Side-chain replacements in a minibinder against a Bacteroidota transposase

The target is a transposase from Bacteroidota, or possibly one domain of it. The site lies along a helix near the C-terminus and the loop that follows, where leucines and isoleucines are interspersed with charged and polar residues.

Target sequence: MKYKKWSLQEKLEILSCSEELGIVETCRKYSVSTGTFYSWKKKHDTQGEAGLKVTYDTRSKELKHAEEENRILRKLLSNKEIELEIQRELLKKKFGTSDPRKI

Starting binder, with 69 residues and two helices: SDPEDRRIMLSATRAFDSTMDFLMNLRMSTDDPDVKSEIDRAMQETFSGFNSFAINFLKAALAEDEANQ

This is the structural model for those sequences.
Amino acid sequence: MKYKKWSLQEKLEILSCSEELGIVETCRKYSVSTGTFYSWKKKHDTQGEAGLKVTYDTRSKELKHAEEENRILRKLLSNKEIELEIQRELLKKKFGTSDPRKI
Amino acid sequence: SDPEDRRIMLSATRAFDSTMDFLMNLRMSTDDPDVKSEIDRAMQETFSGFNSFAINFLKAALAEDEANQ
Repeated sequence: MKYKKWSLQEKLEILSCSEELGIVETCRKYSVSTGTFYSWKKKHDTQGEAGLKVTYDTRSKELKHAEEENRILRKLLSNKEIELEIQRELLKKKFGTSDPRKI
Repeated sequence: SDPEDRRIMLSATRAFDSTMDFLMNLRMSTDDPDVKSEIDRAMQETFSGFNSFAINFLKAALAEDEANQ
């Protein structure tokens, strides 16, 4: 494996380790380039832990959330239609009518 | 027994109809979209609760009928 995608937790661990071992030793220990390390440190120093997270457009995030909510609502509607059909079939089997008001 | 099962299911249906009628009248009494949205949520919860009860009750009643045959 040539290199890996670093999680937030791993980036914080590496930054913390550099305060104890120094930058060179820490980069060697974790097999991280010094360029990558300084990129993380700069983002952390200016933006805190949020700067180390994957950054994306807030509008795009809101759009993706709305699309997912729409998908979930459509699935819930379909499930309700299936439940009504199950209820109607059980009513017919038990009482001879699919209308609960005519039992 | 069949008569008791029918009575219970009718009673649940009547309670559901009365609750939905109440909520629909309340919804018609307001023009506030936030209040309408809360009423719509209550109607959805009432509908889901009745469907869940009806399905589970009928399944149990039918299973009991088969066990007694």

All structures and effects described here come from computation, and none was measured by experiment. Each candidate carries replacements in the binder and is compared with the template, the best design up to that point. The starting binder is the first template.

1. D2N, V35L and A54V together give a predicted loss. In the template, D2 on helix 1 forms a salt bridge with target K94. On helix 2, A54 rests against target Q87, while V35 has no lasting contact. Asparagine removes the charge, and valine adds a branched group that helices accommodate less readily than alanine. The candidate cannot be placed reliably on the target, so these explanations remain inferences.

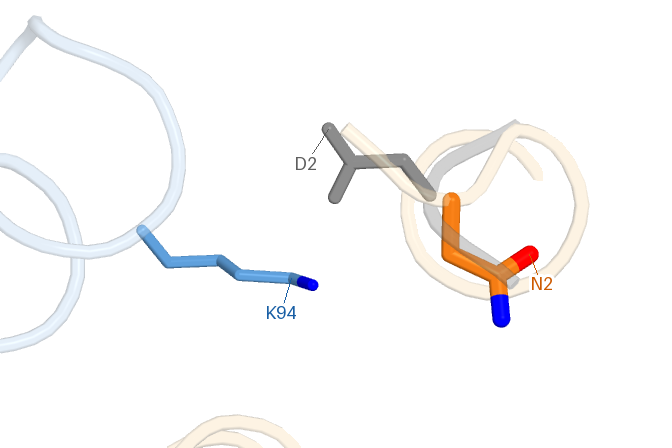
D2N overlaid on the template pose near target K94, with the old side chain gray, the new one orange and target residues blue. These views use one predicted model apiece and draw its polar contacts as dashes; the text follows the consensus of the predictions, so the two can differ.

2. F50Y, I55Q and K59F are computed to be strongly unfavorable. All lie on helix 2, where I55 fits against target E83, I86, Q87 and L90, K59 leans on L90, and F50 only grazes Q87. No dependable model of the complex emerges. A polar amide in place of the well-packed isoleucine is a plausible cause, although the other replacements may contribute.

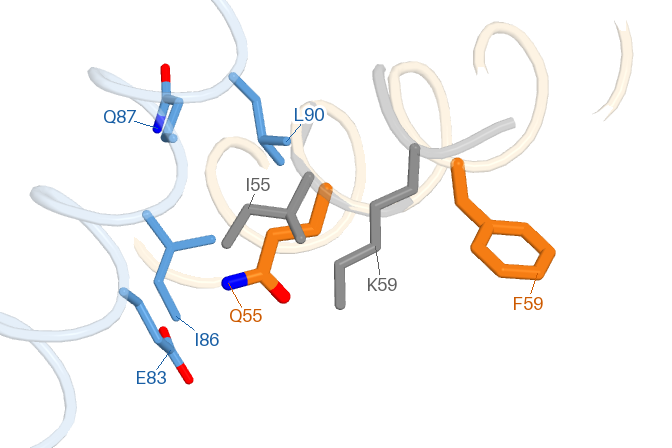
I55Q and K59F overlaid on the template pose, with target E83, I86, Q87 and L90.

3. With D17S and L62H, the binder is predicted to bind much worse. D17 pairs with R101 in the target loop, and L62 lies against target L90, K93 and K94. Serine cannot supply the charge, and histidine is probably a poorer partner for leucine and the hydrocarbon stems of lysines. The candidate's own contacts are uncertain.

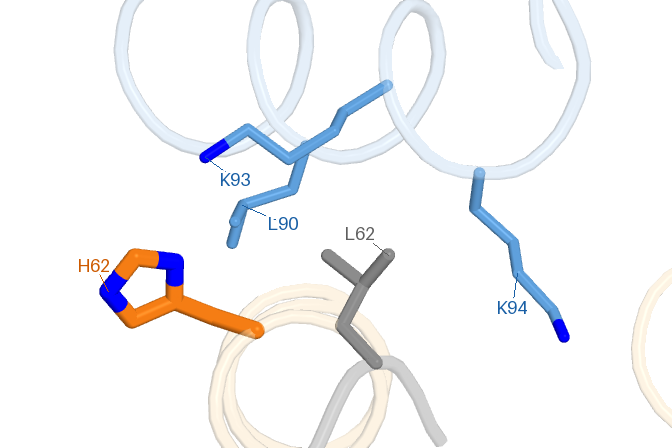
L62H overlaid on the template pose, with target L90, K93 and K94.

4. N51S, A54V and L62E bring a large predicted loss, leaving the binding arrangement unresolved. Serine may be too short to keep the hydrogen bond from N51 to target Q87, and valine may crowd that same glutamine. Glutamate at 62 might seem suited to target K93 and K94, but it also brings a charge up to L90.

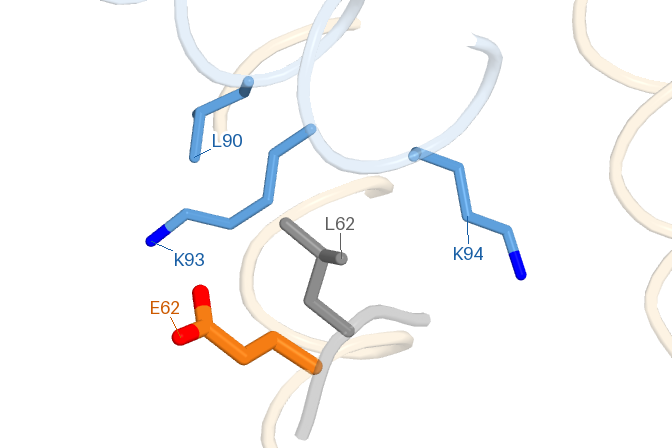
L62E overlaid on the template pose, with target L90, K93 and K94.

5. The combination D17S, Q44G and L58T is computed to be highly unfavorable and yields no reliable complex. L58 nestles among target L90, L91, K94 and F95, a largely nonpolar patch that threonine would fill poorly. The salt bridge from D17 to target R101 is also sacrificed. Q44 has no persistent contact, but glycine there could destabilize helix 2.

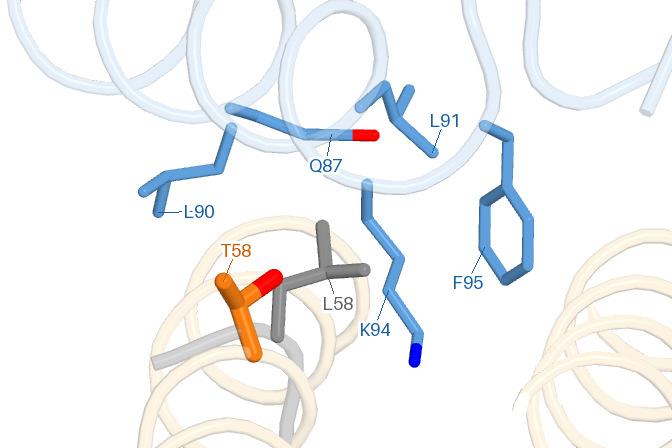
L58T overlaid on the template pose, with target Q87, L90, L91, K94 and F95.

6. For F47L and D65S, the result is a predicted loss. F47 meets target L84, whereas the smaller leucine meets K80 instead. At the far end of helix 2, serine gives up the salt bridge from D65 to target K94 and only brushes the lysine. Binder L62 also loses contact with target L90. Either replacement could account for the decline.

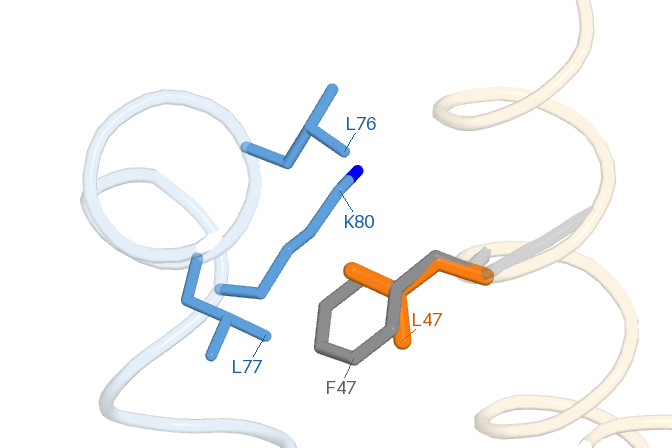
F47L with target L76, L77 and K80, the template overlaid on the new pose.

7. A candidate with S48N, I55E and L62Y is predicted to bind far worse. S48 has only marginal contact with target K80, but the other two positions both cover L90. Glutamate at 55 would put a negative charge beside target E83, and tyrosine may be too bulky at 62. The model is too uncertain to confirm either idea.

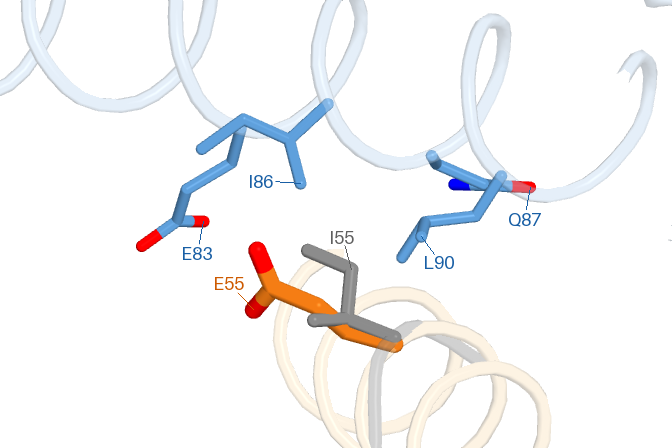
I55E overlaid on the template pose, with target E83, I86, Q87 and L90.

8. D2E, R6T and D17W, all on helix 1, produce a large predicted loss without a trustworthy binding geometry. Glutamate preserves the charge facing target K94. Threonine, however, lacks the long stem that R6 lays against target F95 and I103, and tryptophan cannot form a salt bridge with target R101.

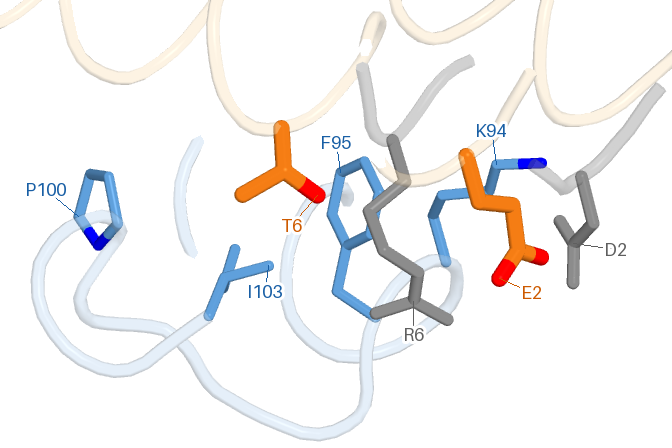
R6T and D2E with target K94, F95, P100 and I103.

9. D2R, D17L and L62I are likewise computed to be strongly unfavorable. They remove the acidic partners that positions 2 and 17 offer target K94 and R101, and set a positive charge near K94. Isoleucine keeps position 62 nonpolar but changes its shape against target L90. With no reliable placement, the effects cannot be separated.

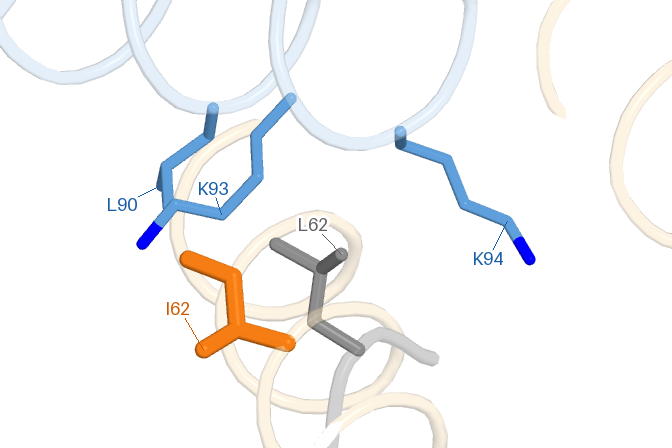
L62I overlaid on the template pose, with target L90, K93 and K94.

10. M24F, N51L and A54S give a predicted gain. M24 on helix 1 has no stable contact, but phenylalanine reaches target H65, E69 and I72. Leucine at 51 trades the hydrogen bond to target Q87 for packing against K80, E83, L84 and Q87, while serine at 54 supplies a new hydrogen bond to Q87. Binder F47 adds target L76 and K80, although L62 loses L90. The broader nonpolar coverage, with Q87 still paired, probably explains the gain. This candidate becomes the template.

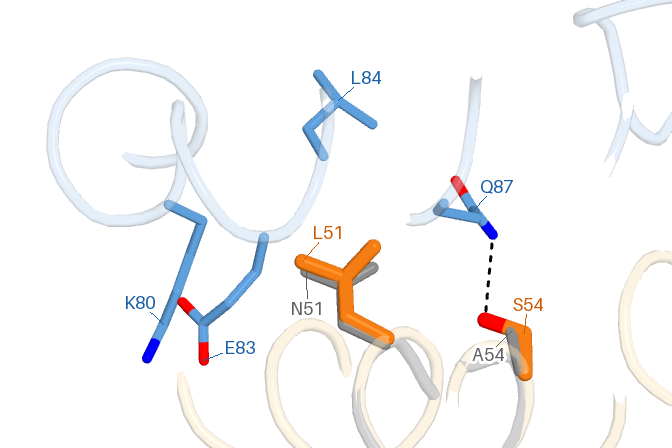
N51L and A54S with target K80, E83, L84 and Q87, the previous binder overlaid on the new pose.

11. With M28R, Q44E and F50Y, the binder is predicted to bind better. In the template, M28 now lies against target H65 and E68. Arginine keeps H65 and forms a salt bridge with E69. Position 44 touches target L76 both before and after. Tyrosine's hydroxyl turns a glancing contact with target Q87 into a hydrogen bond, and binder F24 gains target L73. All three replacements enter the template. F50Y also appears in candidate 2, so the loss there may stem from its companions or from the different background.

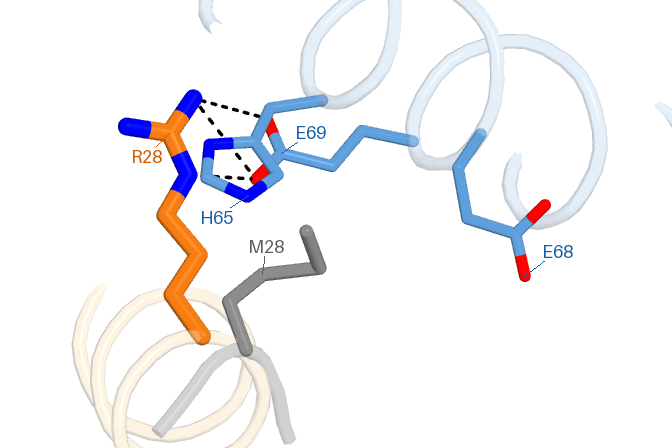
M28R with target H65, E68 and E69.

12. D17H, R28S and M43W lead to a large predicted loss. Tryptophan settles against target L73 and L76, where M43 only skims I72 and L76. However, histidine touches target R101 without a salt bridge, and serine abandons target H65 and E69. Binder T13 also loses R101, and F24 loses I72 and L73. The added packing apparently cannot compensate, and the large ring may itself displace F24.

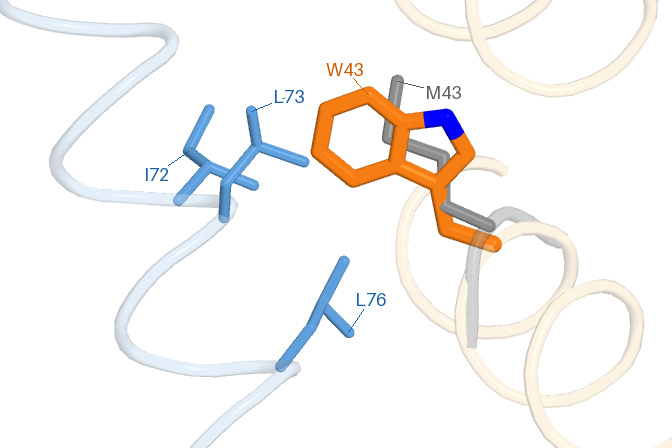
M43W with target I72, L73 and L76.

13. F16V and K59V are computed to be very unfavorable, and the complex is no longer modelled reliably. F16 makes only slight contact with target R101, and K59 rests on target L90, so the contacts hardly explain a loss this large. Valine may weaken both helices, or F16 may support the binder's own core.

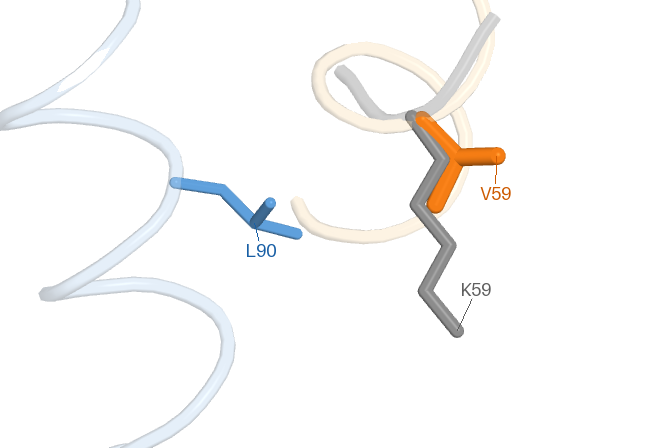
K59V overlaid on the template pose, with target L90.

14. F24M, R28M and E44Q, which restore the starting residues, result in a predicted loss. M24 keeps target E69 and L73 but loses I72. M28 keeps target H65 without the salt bridge to E69, and Q44 still touches L76. Binder R27 loses its salt bridge to target E68, though it also escapes the like charge of R71, and binder F47 loses L76. The aromatic and basic side chains seem to secure this end of the site together.

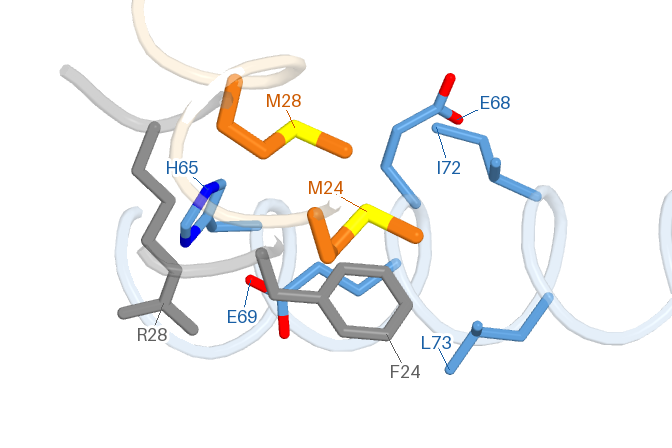
F24M and R28M with target H65, E68, E69, I72 and L73.

15. A binder carrying D17N, F47W and D65N is predicted to bind much worse. The amides resemble the aspartates in size but lack their charge, and the salt bridges to target R101 and K94 dwindle to faint contacts. Binder T13 also loses R101. Tryptophan at 47 keeps target L76, L77 and L84 and exchanges K80 for L73, while binder E44 gains a salt bridge to K80. The neutralized aspartates are the likelier cause, though the larger ring is not cleared.

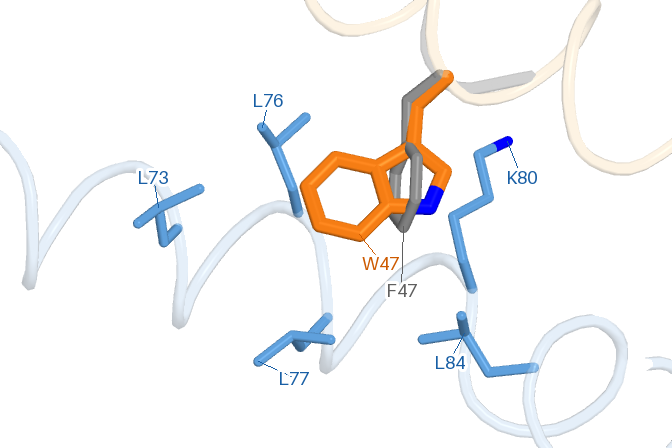
F47W with target L73, L76, L77, K80 and L84.

16. E44I and Y50L are computed to be unfavorable. E44 touches target L76 and Y50 hydrogen-bonds to Q87, but neither new side chain holds a contact. Binder F24 also comes away from target E69, I72 and L73. Adding aliphatic side chains appears to achieve little where they do not reach the target.

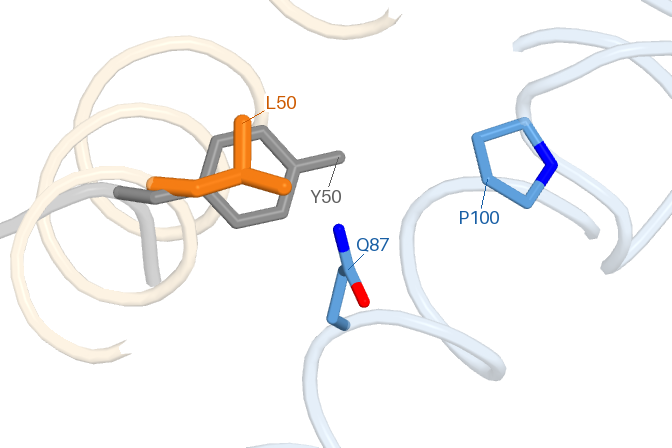
Y50L with target Q87 and P100.

17. F24Q, L51Q and L58F cause a large predicted loss, with no credible placement on the target. The glutamines put polar groups where F24 covers target I72 and L73 and where L51 covers L84. Phenylalanine keeps position 58 nonpolar but may not fit among target L90, L91, K94 and F95. Given the loss with threonine in candidate 5, shape may matter there as well as polarity, though neither is tested alone.

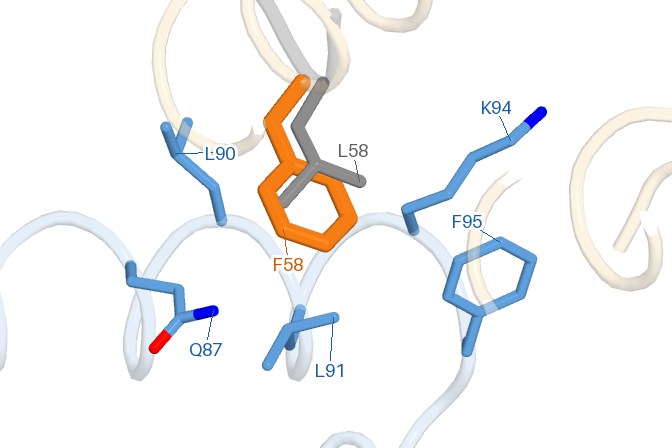
L58F overlaid on the template pose, with target Q87, L90, L91, K94 and F95.

18. D5R and M43L give a predicted gain. D5 lies against target K94 and forms a salt bridge with it, whereas arginine places a like charge nearby. Leucine at 43, like methionine, only grazes target I72 and L76. Binder A61 gains contact with K94, which remains paired with binder D2 and D65. These contacts do not readily explain the gain, and neither replacement can be credited alone. Both are retained.

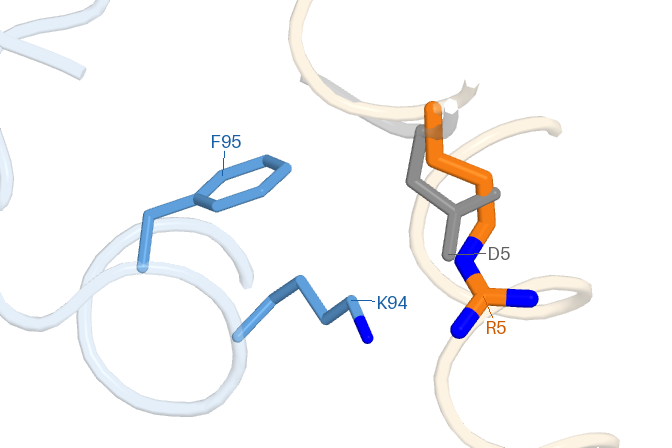
D5R with target K94 and F95.

Candidate 18 is the best design overall. It carries D5R, M24F, M28R, M43L, Q44E, F50Y, N51L and A54S, has a confidently modelled interface, and is predicted to bind far better than the starting binder.

Final sequence: SDPERRRIMLSATRAFDSTMDFLFNLRRSTDDPDVKSEIDRALEETFSGYLSFSINFLKAALAEDEANQ

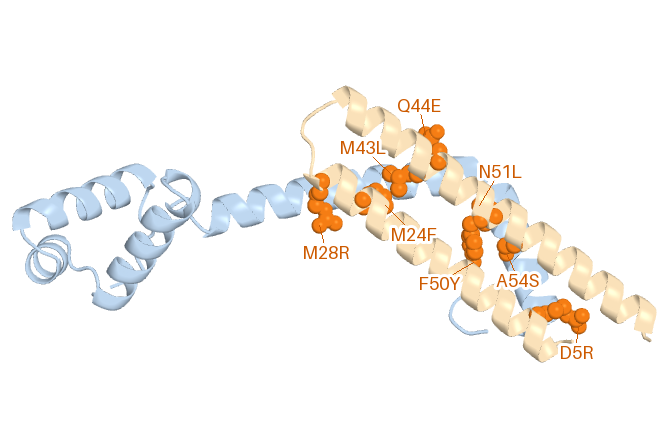
The final complex, with the target pale blue, the binder pale orange and side chains that differ from the start as orange spheres.

The predictions favor a binder that covers the nonpolar stripe of the target helix with well-fitted side chains. Binder F24 serves target I72 and L73, F47 and L51 cover the stretch from L76 to L84, and I55, L58 and L62 surround L90. On helix 1, R6, M9, L10 and T13 cover target F95 and the loop at P100, R101 and I103.

Around this stripe, the favored binder has acids at 2 and 65 for target K94, an acid at 17 for R101, and arginines at 27 and 28 for E68 and E69. The hydroxyls of binder Y50 and S54 pair with target Q87. An acid at 5 appears dispensable.

The predictions argue against polar or charged replacements at binder positions 24, 55, 58 and 62, removing the charge at 17 or 65, and the valine pair at 16 and 59. Larger rings at 43, 47 and 58 also occur only in candidates with predicted losses. Because every candidate combines replacements, these preferences are firmer for the groups tested than for any single residue.